# Side-chain changes in a nanobody against a Nocardioidaceae peptidase

The target was a peptidase from Nocardioidaceae, or possibly one domain of it.

Target sequence: MRGPAVLPAVPGRPELPTGRERFDDLALGIVTEIDSRWQDRLGLVEYAVEDTPQIPDDWTSGTVPLSSLVRGSGATPTRLVLFRRPIEHRCETRTDLEAMVLTIVVEQVAELLGIEAEDVDPRYDTGD

Starting nanobody: QVQLVESGGGLVQAGGSLRLSCAASGLTDDILTMAWFRRAPGKEREFVAAILTLGRRTYYADSVKGRFTISRDHAKNTVSLQMNSLRPEDTAVYYCAATRKWHSSPAGLENAYYYWGQGTRVTVSA

Backbone model:
């Protein structure tokens, strides 16, 4: 939607980013920062955002996954996918959304590196 | 379509301990945040503790830190509150609460919890 009354784009004024674009920008920023910190140990990691997961027919869990991590081998890179709509559906504020994406990425990178999540990124919050 | 049932309340002397339990049934697979709230006589309901599934984070009200411990058993869909070093001011009805939302700061967000139990009474005598 462009503007409050569904108006045509105003010449010379940039369009407002969509919800998808805002999520992609947030995720890209987090991923880029963490990947650059650990690139010497991570090797090639492919990061992607998809709107929804593809649920296998034999899926027995009632949960909708928020991310997918598939380790690479040989010429196949490791692939980390964030599922936008499940993540957004679980968050009420942008602060919650940023924290959830950070938490997911940090935990997946920690698994890849075999280290504690707290050691991957100092922004990772363990609560009280 | 989620039902929460608290148990473990009762009468205990100051300095004693109780363990509250909350059983969740129904469509519980997507519950991401569970919490305990309490209401003392004549007071408003207040936050006690919360636990998040993603990140395995726990949060406590300042008045209970170091004395209470929240834990969750995902296999049994239960959340527990271990209450140690109890004081008369801990006397209240304790409520289990849950939401399918994930909150980075769940303390004090009573209106963010969609599912509530009926409560279990804890009385701490002097």
């Amino acid at each position: 939607m462009r503007g409050p009354a569904v108006l045509p784009a105003v010449p010379g004024r940039p369009e407002l980013p969509t919800g998808r674009e805002r999520f992609d920008d947030l995720a890209l920023g987090i991923v880029t920062e963490i990947d650059s910190r650990w690139q010497d140990r991570l090797g090639l990691v492919e990061y992607a955002v998809e709107d929804t997961p593809q649920i296998p027919d034999d899926w027995t869990s009632g949960t909708v996954p928020l991310s997918s991590l598939v380790r690479g081998s040989g010429a196949t890179p490791t692939r980390l996918v964030l599922f936008r709509r499940p993540i957004e559906h679980r968050c009420e504020t942008r602060t919650d959304l940023e924290a959830m994406v950070l938490t997911i990425v940090v935990e997946q990178v920690a698994e890849l590196l075999g280290i504690e999540a707290e050691d991957v990124d100092p922004r990772y919050d363990t609560g009280d | 379509q989620v039902q929460l049932v608290e148990s473990g309340g009762g009468l205990v002397q100051a300095g004693g301990s109780l363990r509250l339990s909350c059983a969740a049934s129904g469509l519980t697979d997507d519950i991401l945040t569970m919490a305990w709230f309490r209401r003392a006589p004549g007071k408003e309901r207040e936050f006690v503790a919360a636990i998040l599934t993603l990140g395995r984070r726990t949060y406590y009200a300042d008045s209970v830190k170091g004395r209470f411990t929240i834990s969750r058993d995902h296999a049994k869909n239960t959340v527990s509150l271990q209450m140690n070093s109890l004081r008369p001011e801990d006397t209240a009805v304790y409520y289990c609460a849950a939401t399918r939302k994930w909150h980075s700061s769940p303390a004090g967000l009573e209106n963010a919890y969609y599912y509530w139990g009926q409560g279990t009474r804890v009385t701490v005598s002097a």

The site comprised a hydrophobic helical patch (A99, M100, T103, I104), neighbouring charges (R90, E92, D96, E107) and an acidic tail (D125 to D128). Residues are numbered sequentially along each chain, without an antibody numbering scheme. All structures and effects on binding were computational predictions, not measurements. Each candidate was built from and compared with the template, the best design up to that point.

(1) Y59D and S104G replaced a CDR2 tyrosine resting against target G127 and a CDR3 serine hydrogen-bonded to target D96. In the prediction, this candidate seemed to bind far less strongly than the template. No reliable pose emerged, but aspartate may have repelled the acidic tail, and glycine lacked the serine hydroxyl.

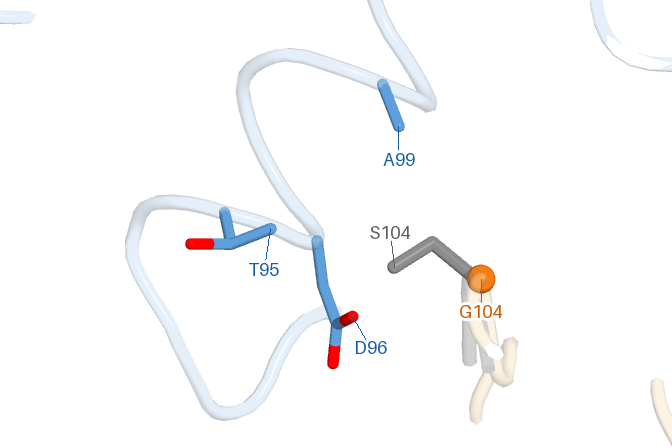
S104G overlaid on the template's pose, with the old side chain gray, the new orange, and target T95, D96 and A99 blue. Only one of the repeated predictions is pictured each time, with dashes for its possible hydrogen bonds; the text follows the consensus of the predictions, so the two can differ.

(2) D30Y replaced a CDR1 aspartate salt-bridged to target R90, while S104T altered the partner of target D96. These changes appeared to leave predicted affinity much lower. The placement was uncertain; losing the charge pair or crowding D96 with a branched side chain could have contributed.

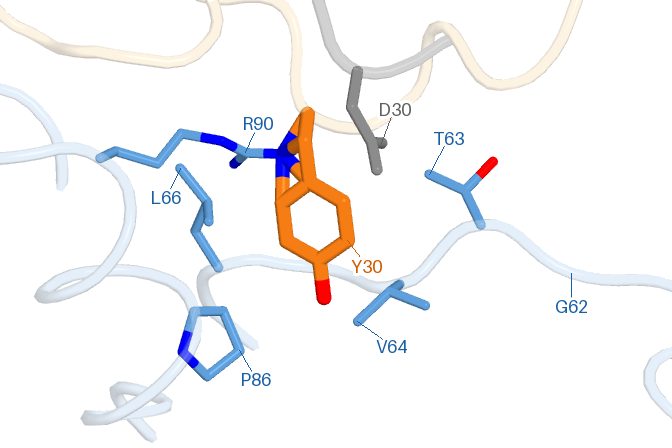
D30Y near target G62, T63 and R90.

(3) T58E changed a CDR2 residue whose backbone bonded to target D128. W102M replaced a CDR3 tryptophan that covered target A99 and M100 and shared a backbone bond with R90. As modelled, the pair may well have bound less tightly than the template. Its contacts were unresolved, though methionine plausibly covered less of the helix and glutamate added charge beside the acidic tail.

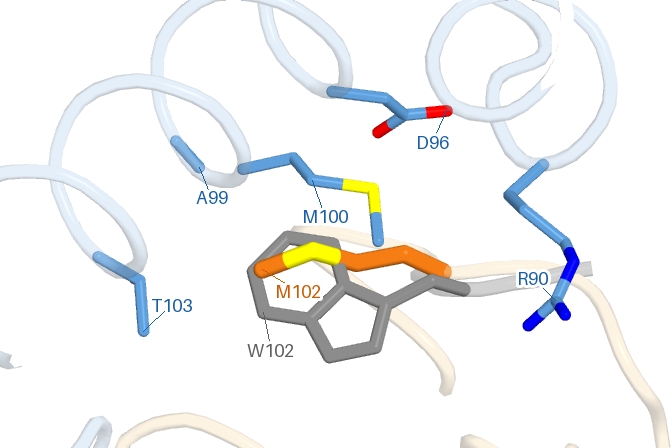
W102M near target R90, A99 and M100.

(4) D30E lengthened the acid paired with target R90, and G55A added a methyl group where the CDR2 backbone bonded to target E107. The candidate seemed, by computation, to bind less strongly. Without a dependable pose, the cost of these conservative changes remained unexplained.

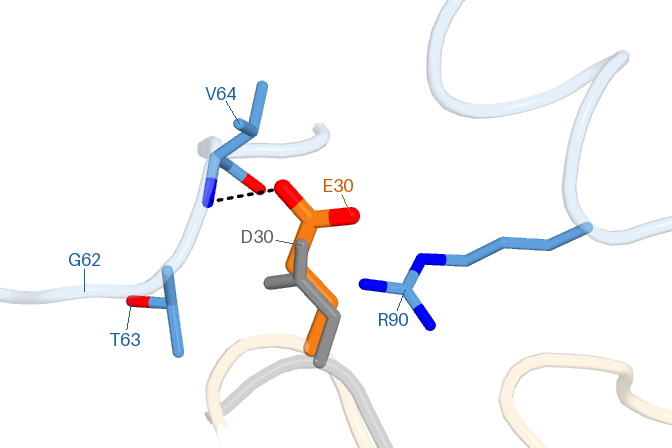
D30E near target G62, T63 and R90.

(5) Y59T and S104I changed the residues contacting target G127 and D96, respectively. They appeared to leave computed affinity far lower. No clear arrangement was found. All three substitutions of S104 had accompanied large losses, suggesting a preference for serine, although none was tested alone.

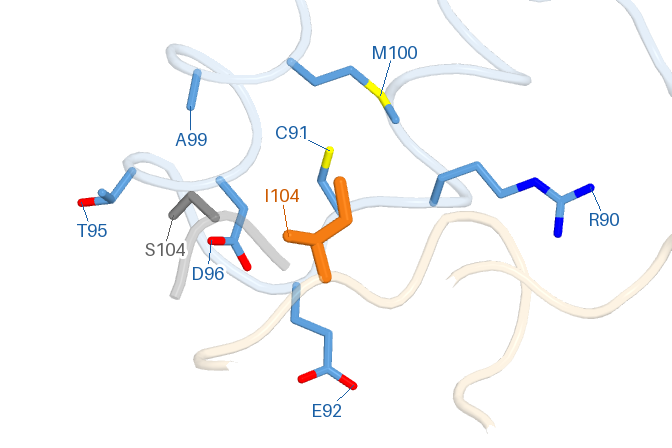
S104I overlaid on the template's pose near target E92, D96 and A99.

(6) G55N, R56G, R100E and H103G spanned CDR2 and CDR3. The backbones of G55 and R100 had bonded to target E107 and R90, respectively; H103 had touched target E92, and R56 had no steady partner. Together, the changes may well have loosened predicted binding greatly. The pose was doubtful, but removing two arginines and adding an acid probably suited this acidic site poorly.

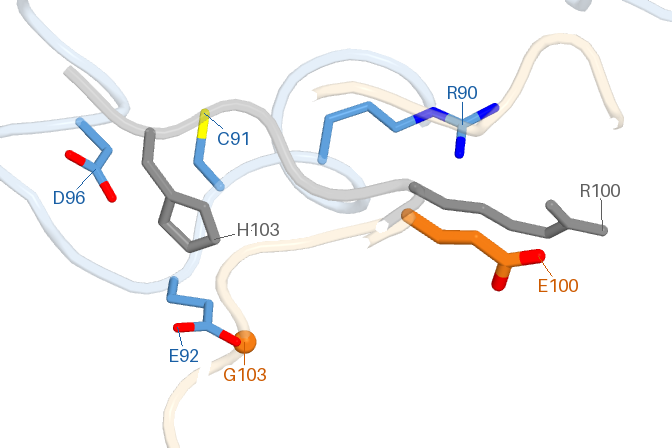
H103G and R100E overlaid on the template's pose near target R90, E92 and D96.

(7) L32E replaced a CDR1 leucine lying against target R90, and L54Y a CDR2 leucine on target M100, T103 and I104. This candidate seemed to bind more strongly in the prediction and became the template. E32 formed a salt bridge with R90, while Y54 kept the leucine's contacts, reached target L66 and hydrogen-bonded to target E107. Binder D30 lost its hold on R90, and G55 its bond to E107. Either new polar interaction could have outweighed those losses.

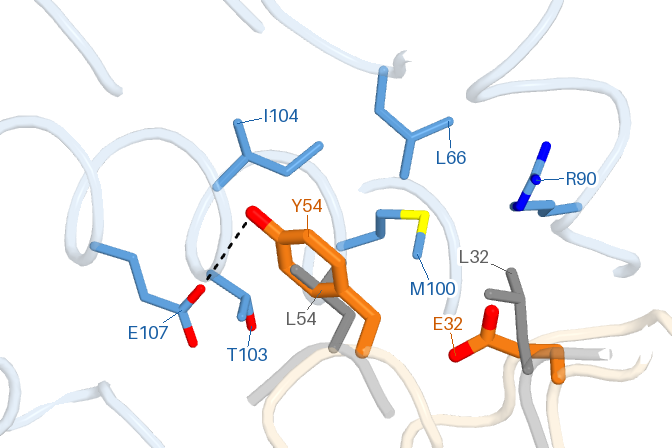
L54Y and L32E near target L66, R90, M100 and E107.

(8) Y54L changed the residue on the hydrophobic patch, while K101Y, W102Y and H103L altered a CDR3 stretch contacting target H89, R90, E92, D96, A99 and M100. The set appeared to leave predicted affinity much lower. No trustworthy pose resulted; losing the lysine's charge or the tryptophan's broad ring was a possible cause.

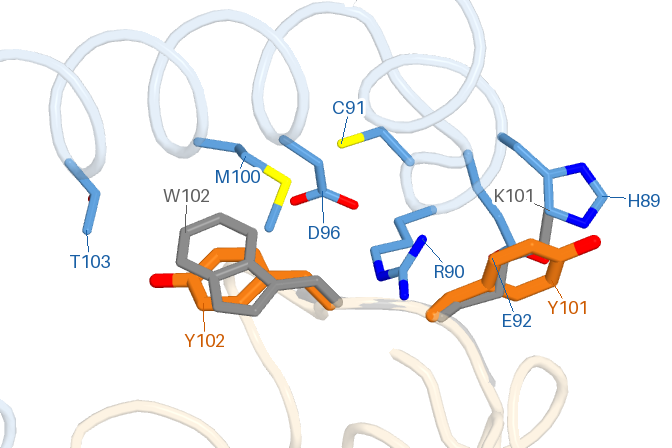
W102Y and K101Y overlaid on the template's pose near target R90, E92 and M100.

(9) E32D shortened the acid paired with target R90, and Y59N replaced a ring that touched target G127 and now hydrogen-bonded to D125. As modelled, this pair may well have bound far less tightly. Its contacts could not be assigned, but the shorter side chains perhaps failed to reach their partners.

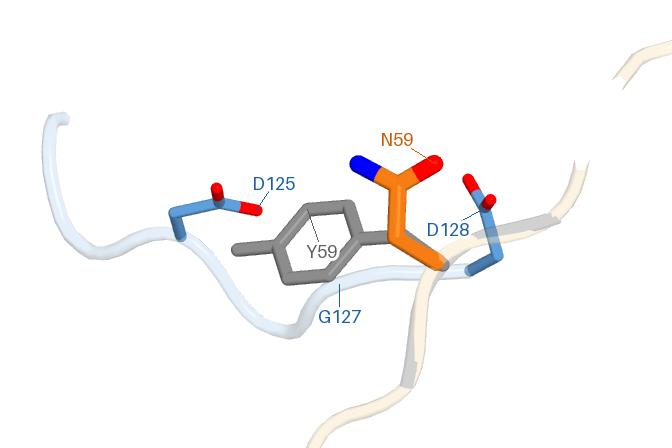
Y59N overlaid on the template's pose near target D125, G127 and D128.

(10) D29R reversed the charge of a CDR1 residue bonded to the backbone of target G62, and Y54E replaced the ring contacting the patch and target E107. Predicted binding seemed far weaker than the template's. The geometry was unsettled, although a carboxylate would probably have been unfavorable among hydrophobic residues and beside E107.

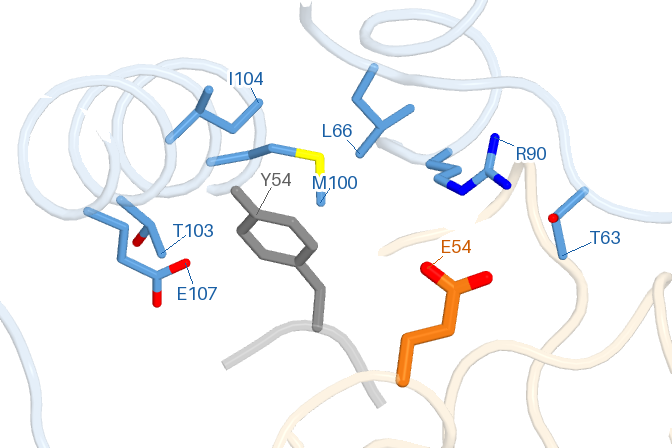
Y54E overlaid on the template's pose near target L66, M100, I104 and E107.

(11) Y54L returned leucine to the patch, while K101Y replaced a lysine that bonded to the backbone of target H89 and lay against R90 and E92. The changes appeared to leave computed affinity much lower, with no credible pose. Because leucine had served in the starting design, losing the lysine near E92 was the likelier cause.

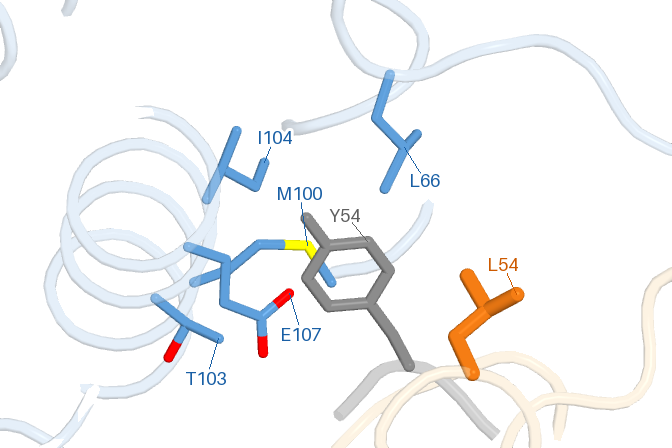
Y54L overlaid on the template's pose near target M100, T103 and I104.

(12) R57I and T58N altered CDR2, where R57 had lain along target Y124 to T126, bonding to T103 and the D125 backbone, and T58 had paired with the backbone of target D128. Together they may well have loosened modelled binding greatly. The placement was unreliable, but isoleucine's inability to form side-chain hydrogen bonds offered an explanation.

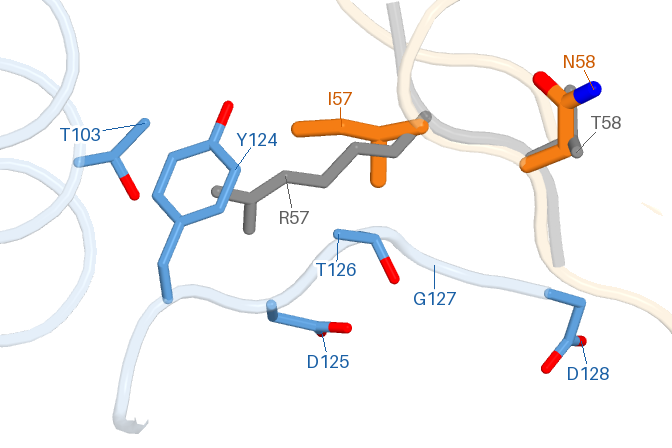
R57I and T58N overlaid on the template's pose near target T103, D125 and D128.

(13) Y54L, on the patch, was combined with H103L, which replaced a histidine touching target E92 and hydrogen-bonded to D96. The candidate seemed, by prediction, to bind more strongly and became the template. L54 contacted target M100, T103 and I104, whereas L103 only grazed D96. Binder G55 regained its bond to target E107, and E32 settled against target R90. Binder R57 gained a salt bridge to target D125 but lost its bond to T103, and binder Y59 lost its bond to D125. The benefit may have come from these surrounding adjustments.

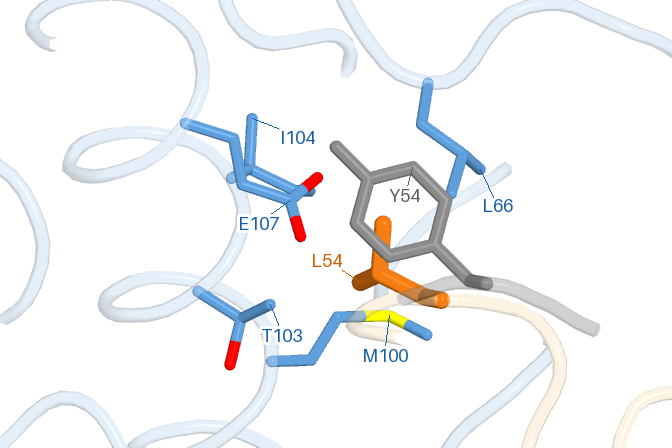
Y54L near target M100, T103, I104 and E107.

(14) D29S, E32Q, T58N and Y59H changed residues that, respectively, touched target G62, salt-bridged to R90, bonded to the T126 and D128 backbones, and lay against G127 and D128. They appeared to leave predicted affinity lower. S29 only brushed target T63, and Q32 touched R90 without a salt bridge. N58 kept only the D128 bond and H59 only the G127 contact. These losses probably outweighed a gained contact between binder Y60 and target D128.

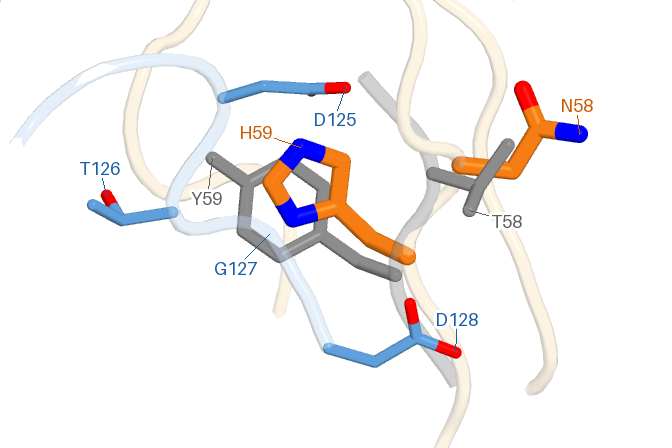
T58N and Y59H near target D125 to D128.

(15) D30G, R56N, R57K and P106I involved all three CDRs. D30 and P106 had lacked steady contacts, R56 had grazed target T126, and R57 had held target D125 and T126. As modelled, this candidate may well have bound more tightly, and it became the template. I106 rested against target E92 and T93, while K57 kept the D125 backbone bond and T126 contact without the salt bridge. G30 and N56 only skimmed the target. Binder K101 gained a salt bridge to target E92, W102 a contact with D96, and S105 a bond to T93, although G55 lost its bond to E107 and S104 its side-chain bond to D96. A better-seated CDR3 was a plausible reason, but no change was isolated.

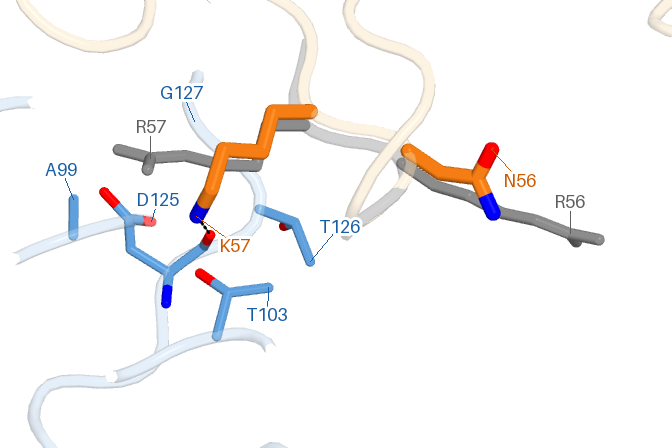
R57K and R56N near target T103, D125 and T126.

Candidate 15 was the best overall, with predicted binding far stronger than that of the start. It carried D30G, L32E, R56N, R57K, H103L and P106I.

Final sequence: QVQLVESGGGLVQAGGSLRLSCAASGLTDGIETMAWFRRAPGKEREFVAAILTLGNKTYYADSVKGRFTISRDHAKNTVSLQMNSLRPEDTAVYYCAATRKWLSSIAGLENAYYYWGQGTRVTVSA

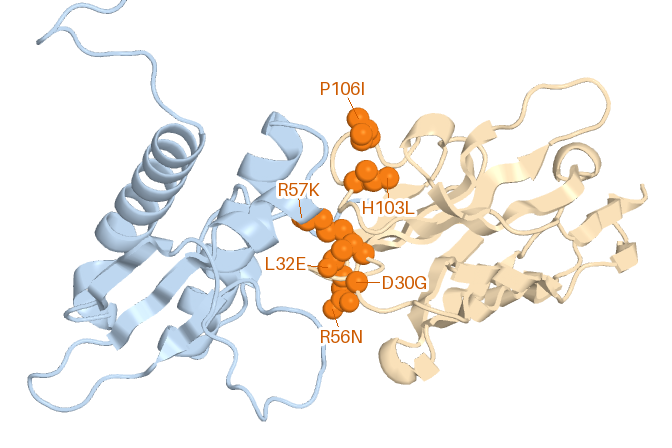
The final complex, with the target pale blue, the binder pale orange and side chains differing from the start as orange spheres.

Because changes always came in groups, the preferences at individual positions remained inferences. The predictions favored hydrophobic cover of the target helix by W102 and by leucine or tyrosine at binder position 54. Around it they favored complementary charges: E32 for target R90, K101 for target E92, and framework K65 for target D128. The target's tail was best held by lysine or arginine at 57, backbone bonds from T58 and Y60, and tyrosine at 59. In CDR3, small serines at 104 and 105 suited target D96, and I106 added packing nearby. The predictions disfavored candidates that placed acids at binder positions 54, 58, 59 or 100, shortened or neutralized E32, removed the charge at 57, or replaced Y59, K101, W102 or S104.